User: The target is an SDR family NAD(P)-dependent oxidoreductase from Enterobacterales, possibly just one domain: MILSAFSLEGKVAVVTGCDTGLGQGMALGLAQAGCDIVGINIVEPTETIEQVTALGRRFLSLTADLRKIDGIPELLDRAVAEFGHIDILVNNAGLIRR

The starting nanobody, numbered sequentially, is: QVQLVESGGGLVQAGGSLRLSCAASGRSFLLLLMGWFRQAQGKEREFVATINVGNGIPYYTNSVKGRFTISRDDATNTVYLQMNSLKPEDTAIYYCAAFVVEPIPGSSGFKAEFYWGQGTQVTVSS

Modelled complex:
């Protein structure tokens, strides 16, 4: 592992589309690095939740249609209310769409 | 900051094999995943495989499961994609990808993004 001189312990990462596949991998990688996770998905990401909490990190699950961004500010407000801050945003939907 | 160098593409007949490799280098980033995407002519770039740097667990798109194997050399941040039983529909430009976290300059925040290599052509003929 190329490890830089910084740590993500105690940081909060928002990951969209993390219920399966690549997005799940990104969420788990961030959790392994010390992040608590806010998942924004169209369905509850049960497997990802189990894996993140098994690492000892918190997971806040928020349900939203990732193609509609009108509600994103409210979702981010809920994340800040839960954790006090947001440090990282991963828009996995943007990686898949053109 | 992150630089990705891939190799191993080429022309092969259907049923054949190729092995791609990719080395990651650079400073000031935390590497979380490495892997491969591909883009066929006229199509969107699609996920192929990744491997988790922390625990070595691979993940594959369904169309390549059982045929492709991703692996990593823990010492060198190099990943390999062994592609067996190749089909004409596997023809594409294959991009090495790395999911990394970097500090945002002038901020207490971080960004997490995929970075891409320049791509290597894989052509599978009938």
């Amino acid at each position: 592992m190329i490890l830089s001189a910084f740590s993500l312990e105690g940081k909060v990462a928002v990951v969209t589309g993390c219920d399966t596949g690549l997005g799940q991998g990104m969420a788990l990688g961030l959790a392994q690095a010390g992040c608590d996770i806010v998942g924004i998905n169209i369905v509850e990401p049960t497997e990802t939740i189990e894996q993140v909490t098994a690492l000892g990190r918190r997971f806040l699950s928020l349900t939203a249609d990732l193609r509609k961004i009108d509600g994103i500010p409210e979702l981010l407000d809920r994340a800040v209310a839960e954790f006090g801050h947001i440090d990282i945003l991963v828009n996995n939907a943007g990686l898949i769409r053109r | 900051q992150v630089q990705l160098v891939e190799s191993g593409g080429g022309l092969v007949q259907a049923g054949g094999s190729l092995r791609l490799s990719c080395a990651a280098s650079g400073r000031s980033f935390l590497l979380l995943l490495m892997g491969w995407f591909r883009q066929a002519q006229g199509k969107e770039r699609e996920f192929v495989a990744t491997i988790n740097v922390g625990n070595g667990i691979p993940y594959y798109t369904n169309s390549v499961k059982g045929r492709f194997t991703i692996s990593r050399d823990d010492a060198t941040n190099t990943v390999y994609l062994q592609m067996n039983s190749l089909k004409p529909e596997d023809t594409a430009i294959y991009y090495c990808a790395a999911f990394v976290v970097e500090p945002i300059p002038g901020s207490s925040g971080f960004k997490a993004e995929f970075y891409w290599g320049q791509g290597t052509q894989v052509t599978v003929s009938s």

Expert: All structures and binding changes here are computed predictions, not laboratory measurements.

User: Binder Leu30 rests against target Phe6 and Leu8, and binder Asn55 grazes target Gln32. Does binding survive Leu30Ile plus Asn55Ile intact?

Expert: Yes, and it is predicted to improve, making this mutant the incumbent. Ile30 keeps both partners, while Ile55 meets target Leu28 and Gln32. Covering that leucine with a nonpolar side chain may help, though neither mutation appears alone.

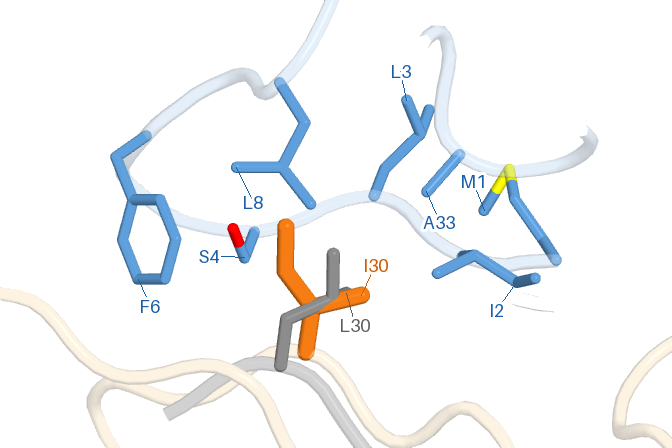
Leu30Ile near target Phe6 and Leu8, with the old side chain gray, the new orange and the target blue. Dashes in these pictures mark polar contacts in a single prediction; the discussion ignores those that don't recur across predictions.

User: Tell me what Val53Ile, Ile55Trp, Phe99Trp and Phe110Gln do to affinity. On the target, Val53's backbone hydrogen-bonds to Gln32, Ile55 touches Leu28 and Gln32, Phe99 touches Met26 and Val90, and Phe110 spans Phe6, Leu8, Lys11 and Ile88.

Expert: They sharply lower predicted affinity. No reliable pose emerges, so crowding by tryptophans or polar glutamine on an oily patch are only guesses.

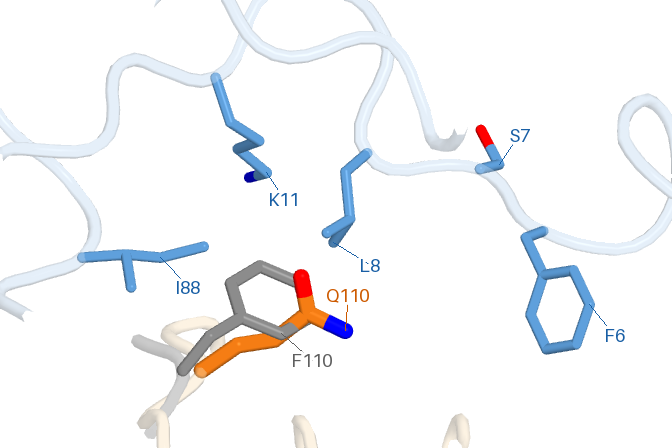
Phe110Gln near target Phe6, Leu8 and Ile88.

User: Do Ile30Leu and Phe110Leu, which both replace residues touching target Phe6 and Leu8, impair binding?

Expert: No, predicted binding is about the same, and the incumbent stays. Leu30 adds target Leu3, while Leu110 retains only target Phe6 and Ile88. A ring seems dispensable at 110.

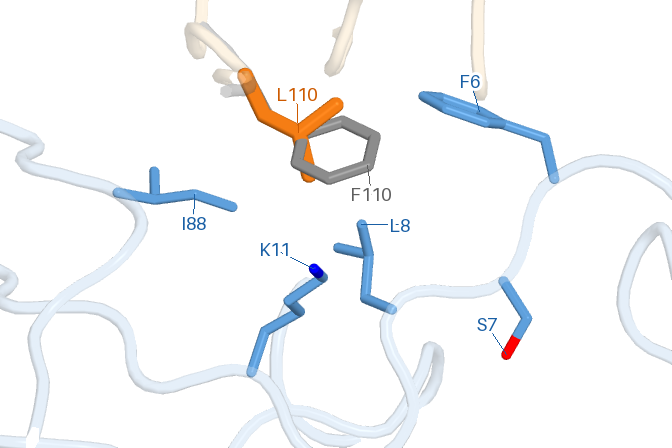
Phe110Leu near target Phe6 and Ile88.

User: Is a mutant with Ile30Leu, Val53Pro, Ile57Leu and Phe110Ala stronger or weaker? Besides those familiar sites, Ile57 skims target Leu28 and Gln51.

Expert: Weaker, as modelled. Pro53 keeps the backbone bond and Leu57 sits closer, but Ala110 merely brushes target Leu8. Alanine is probably too small to cover that patch.

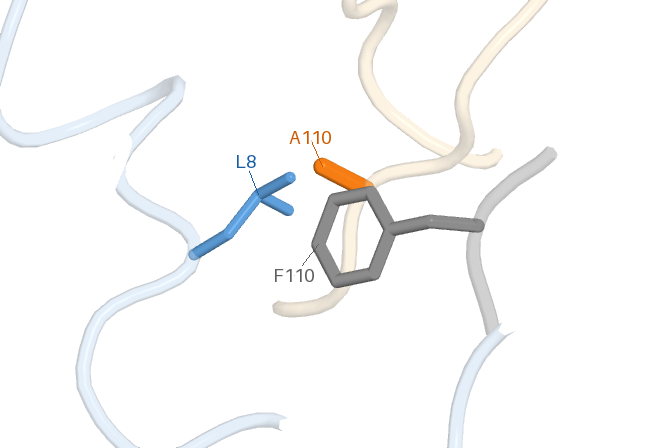
Phe110Ala near target Leu8, with the old binder laid onto the new pose.

User: What are Ser28Gly, Glu102Val, Phe110Leu and Glu113Ala likely to do? Ser28 and Glu102 graze target Phe6, Phe110 covers the patch around it, and Glu113 has no lasting partner.

Expert: Likely enhance binding, so this becomes the incumbent. Leu110 touches target Phe6, Lys11 and Ile88, and the other three remain peripheral. The contacts don't explain the gain, though shedding negative charge near a greasy surface might.

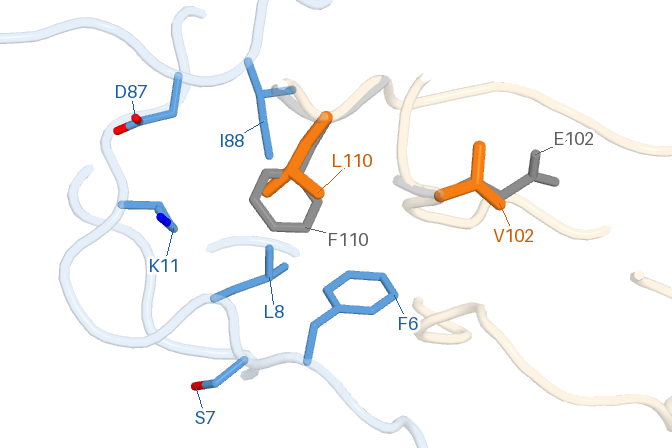
Phe110Leu and Glu102Val near target Phe6, Lys11 and Ile88.

User: Ile57 now leans on target Leu28, and Phe99 on target Met26 and Val90. Does binding survive Ile57Gln with Phe99Leu?

Expert: No, it weakens greatly in the prediction. Gln57 only skims the target, and Leu99 loses target Val90. Leucine may lack the ring's reach.

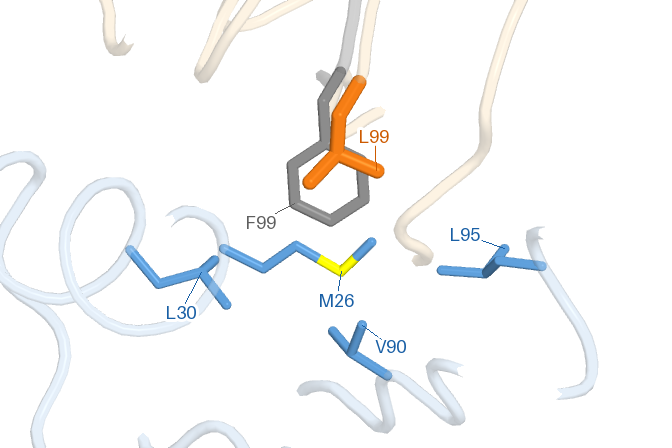
Phe99Leu near target Met26 and Val90.

User: Tell me what Phe99Ile and Leu110Lys do to affinity. The old residues touch target Met26 and Val90, and Phe6, Lys11 and Ile88, respectively.

Expert: They lower it steeply in the model, leaving no trustworthy pose. Lysine would put a positive charge beside target Lys11, and isoleucine may underfill Phe99's space.

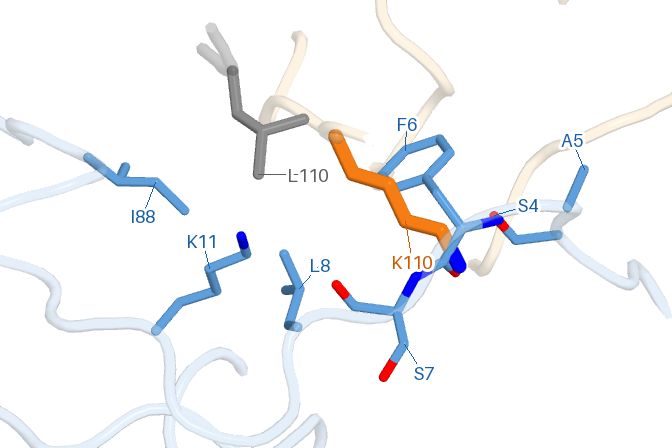
Leu110Lys near target Phe6, Lys11 and Ile88, with the mutant laid onto the earlier pose.

User: Asn52 hydrogen-bonds to target Gly25's backbone, and Ile57 touches target Leu28. Do Asn52Val and Ile57Thr impair binding?

Expert: No, predicted binding holds about level, so the incumbent remains. Val52 nestles against target Gly25, and Thr57 loses steady contact. New hydrogen bonds, from Ile55's backbone to target Gln32 and Tyr59 to target Gln24, may compensate.

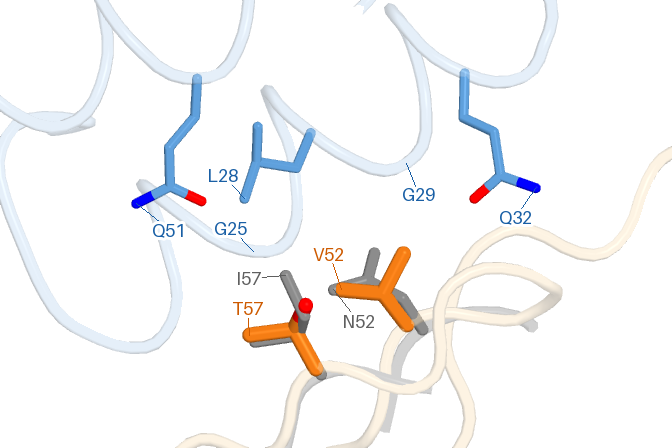
Asn52Val and Ile57Thr near target Gly25, Leu28 and Gln32.

User: Is Asn52Val with Lys111Glu stronger or weaker? It gives up that Gly25 bond again, and Lys111 has no regular target contact.

Expert: Neither; it is predicted on par with the incumbent, which stays. Val52 touches target Gly25 and Leu28, and Glu111 remains unengaged. Compact nonpolar contact apparently substitutes for the hydrogen bond.

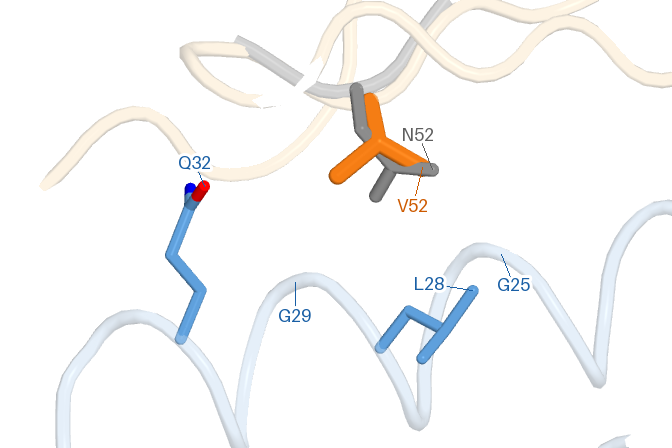
Asn52Val near target Gly25 and Leu28.

User: What are Leu33Thr and Val102Ser likely to do? Leu33 lies on target Gly25 and Met26, while Val102 grazes target Phe6.

Expert: Likely diminish binding considerably. Ser102 still grazes its partner, but Thr33 loses target Met26 and hardly reaches Gly25. Threonine is probably too short and polar for this helix face.

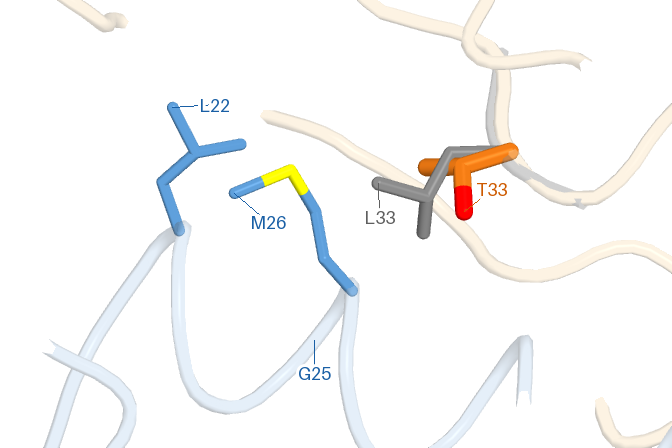
Leu33Thr near target Gly25 and Met26.

User: Does binding survive Phe29Met, Asn52Trp, Gly54Ser and Ile55Met? On the target, Phe29 touches Ile2, Asn52 bonds to Gly25, Gly54 skims Gln32, and Ile55 meets Leu28 and Gln32.

Expert: No, predicted binding falls drastically, with no dependable pose. Tryptophan may not fit so close to the target backbone, but any of the four could contribute.

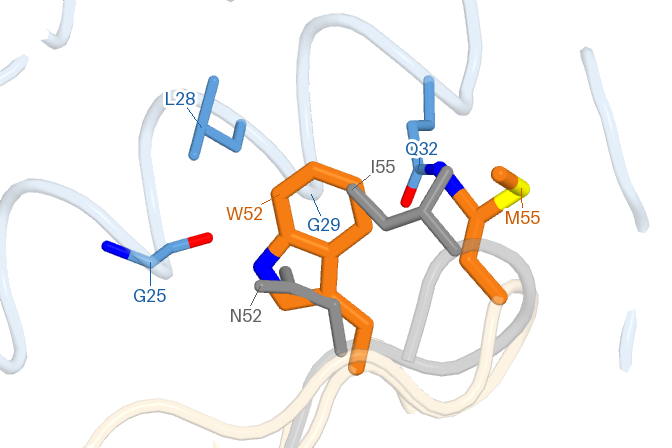
Asn52Trp and Ile55Met near target Gly25, Leu28 and Gln32.

User: Tell me what Ile30Leu, Asn52Met, Ile55Val and Leu110Phe do to affinity. Ile30 now touches target Phe6, Ser7 and Leu8; the others sit as just described.

Expert: They lower computed affinity substantially. Phe110 regains target Leu8, but Met52 trades the Gly25 bond for target Leu28 and Gln32, and Val55 loses Leu28. Leu30 and Phe110 were tolerated earlier, so suspicion falls on 52 and 55.

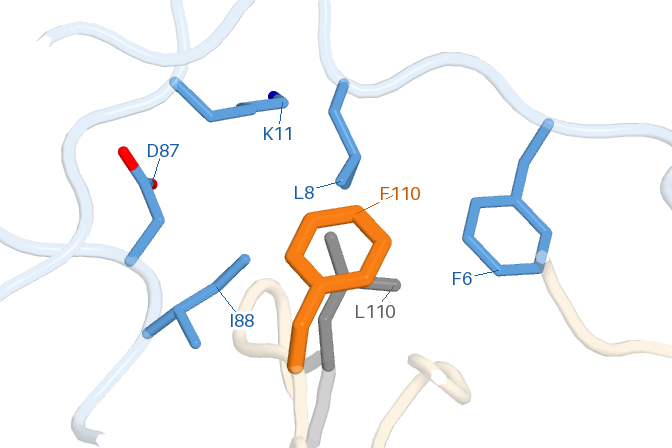
Leu110Phe near target Phe6, Leu8 and Ile88.

User: Do Val53Thr, Gly54Leu, Tyr59Leu and Leu110Tyr impair binding? Val53 and Gly54 adjoin target Gln32, Tyr59 covers target Gly21, Gln24 and Gly25, and Leu110 sits by target Phe6.

Expert: Yes, severely, the model predicts. Tyr110 forms a backbone bond with target Asp87 but loses Phe6. Leu59 keeps only target Gly21, and although Leu54 meets target Gln32, the hydrogen bonds from 52 and 53 vanish. That loop's disrupted fit may be responsible.

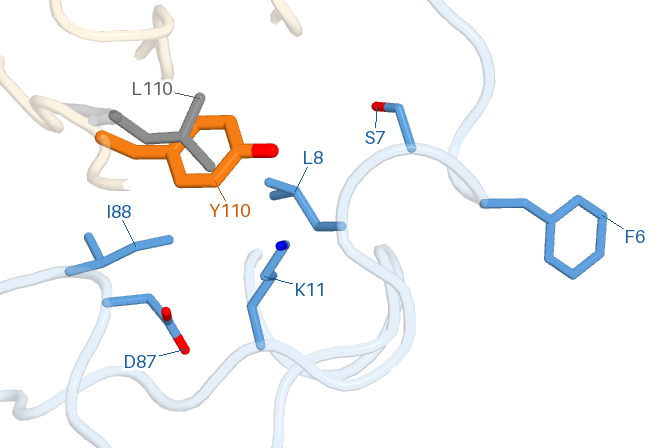
Leu110Tyr near target Phe6, Asp87 and Ile88.

User: Is the Gly26Thr, Leu31Phe, Leu110Gly, Ala112Ser mutant stronger or weaker? Gly26 and Leu31 brush target Ile2, Leu110 covers target Phe6, Lys11 and Ile88, and Ala112 skims target Ile88 and Val90.

Expert: Far weaker, by prediction. Thr26 and Phe31 disengage, Ser112 stays marginal, and Gly110 offers only a backbone bond to target Asp87. That seems a poor substitute for nonpolar coverage.

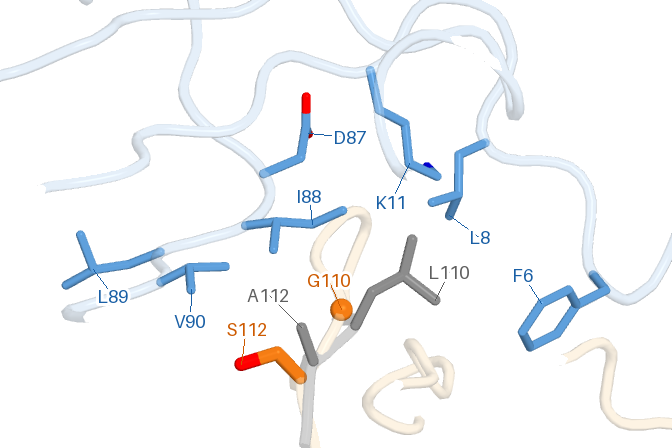
Leu110Gly and Ala112Ser near target Asp87, Ile88 and Val90.

User: What are Gly26Thr, Leu32Arg, Asn52Ala and Val102Phe likely to do? Binder Leu32 sits on target Gly29 and Leu30, Asn52 bonds to target Gly25, and Gly26 and Val102 graze target Ile2 and Phe6, respectively.

Expert: Likely diminish binding greatly. No credible pose forms. Burying arginine's charge against a nonpolar helix face is one plausible cause.

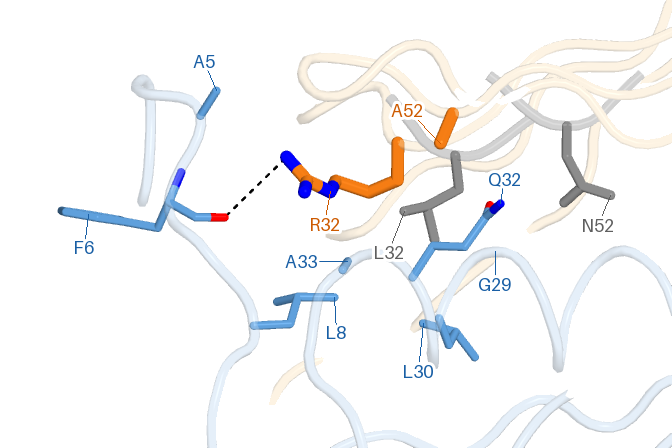
Leu32Arg and Asn52Ala near target Gly29, Leu30 and Gln32.

User: Ile55 touches target Leu28 and Gln32, and Tyr59 lies across target Gly21, Gln24 and Gly25. Does binding survive Ile55Thr with Tyr59Ser intact?

Expert: No, it is expected to weaken. Thr55 loses target Leu28, Ser59 scarcely reaches target Gly21, and Asn52's hydrogen bond disappears. Small polar side chains probably leave this helix undercovered.

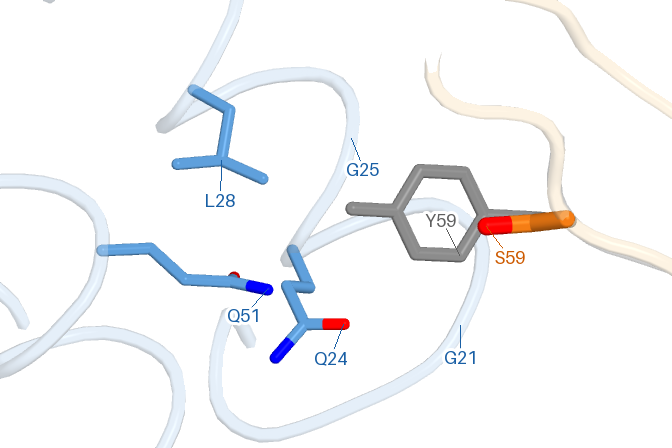
Tyr59Ser near target Gly21, Gln24 and Gly25.

User: Tell me what Phe99Trp and Val101Pro do to affinity. Phe99 meets target Met26 and Val90, and Val101 meets target Phe6, Leu8 and Ile88.

Expert: They cut predicted affinity heavily. Trp99 adds target Leu30, but Pro101 keeps only target Leu8, and binder Pro103 and Leu110 both leave target Phe6. Proline or the larger ring may distort this loop, CDR3.

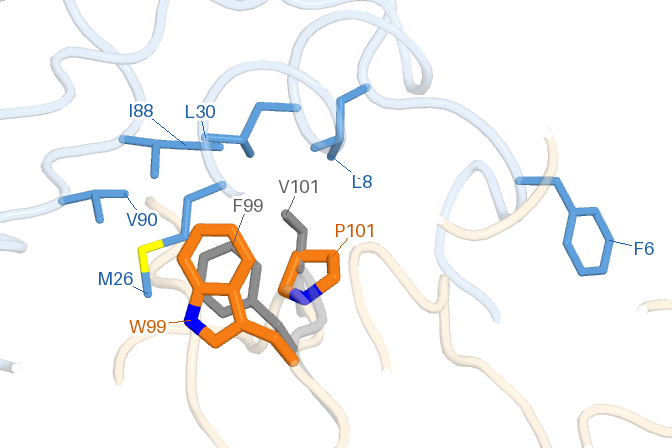
Phe99Trp and Val101Pro near target Phe6, Leu8 and Met26.

User: Do Leu33Met and Val101Leu impair binding? Leu33 touches target Gly25 and Met26, and Val101 target Phe6, Leu8 and Ile88.

Expert: Yes, markedly, in the prediction. Met33 adds target Leu22 and Leu101 swaps target Phe6 for Leu30, while binder Leu32, Phe47 and Ile55 lose contacts. Longer side chains may push their neighbors away.

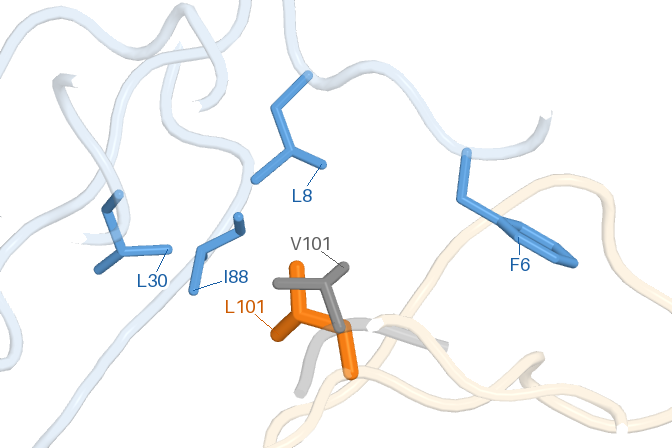
Val101Leu near target Phe6, Leu8 and Leu30.

User: Which design is best overall?

Expert: The incumbent carrying Ser28Gly, Leu30Ile, Asn55Ile, Glu102Val, Phe110Leu and Glu113Ala, confidently modelled and predicted to bind better than the start: QVQLVESGGGLVQAGGSLRLSCAASGRGFILLLMGWFRQAQGKEREFVATINVGIGIPYYTNSVKGRFTISRDDATNTVYLQMNSLKPEDTAIYYCAAFVVVPIPGSSGLKAAFYWGQGTQVTVSS

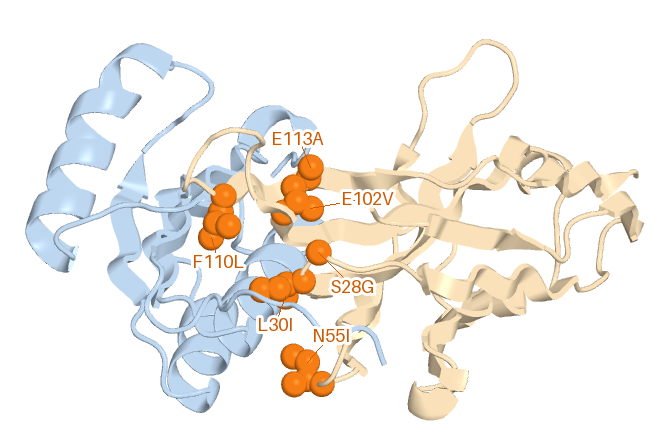
The final complex, target pale blue and binder pale orange, with side chains differing from the start as orange spheres.

User: What does this target want from a binder?

Expert: The predictions favor closely fitted nonpolar side chains, though combined mutations make individual assignments tentative. Target Phe6, Leu8 and Ile88 suit isoleucine or leucine at binder position 30, valine at 101, and leucine or phenylalanine at 110. Binder Phe99 bridges target Met26 and Val90, and every mutant replacing it fares far worse.

Along the target helix from Leu22 to Gln32, the predictions favor binder Leu32 and Leu33, compact asparagine or valine at 52, Ile55 reaching target Leu28, and Tyr59's broad ring. Binder positions 57 and 111 look more forgiving.

They disfavor charged or tiny residues on the oily patches, extra bulk at 52, and either lengthening or shortening the snug side chains at 33 and 99.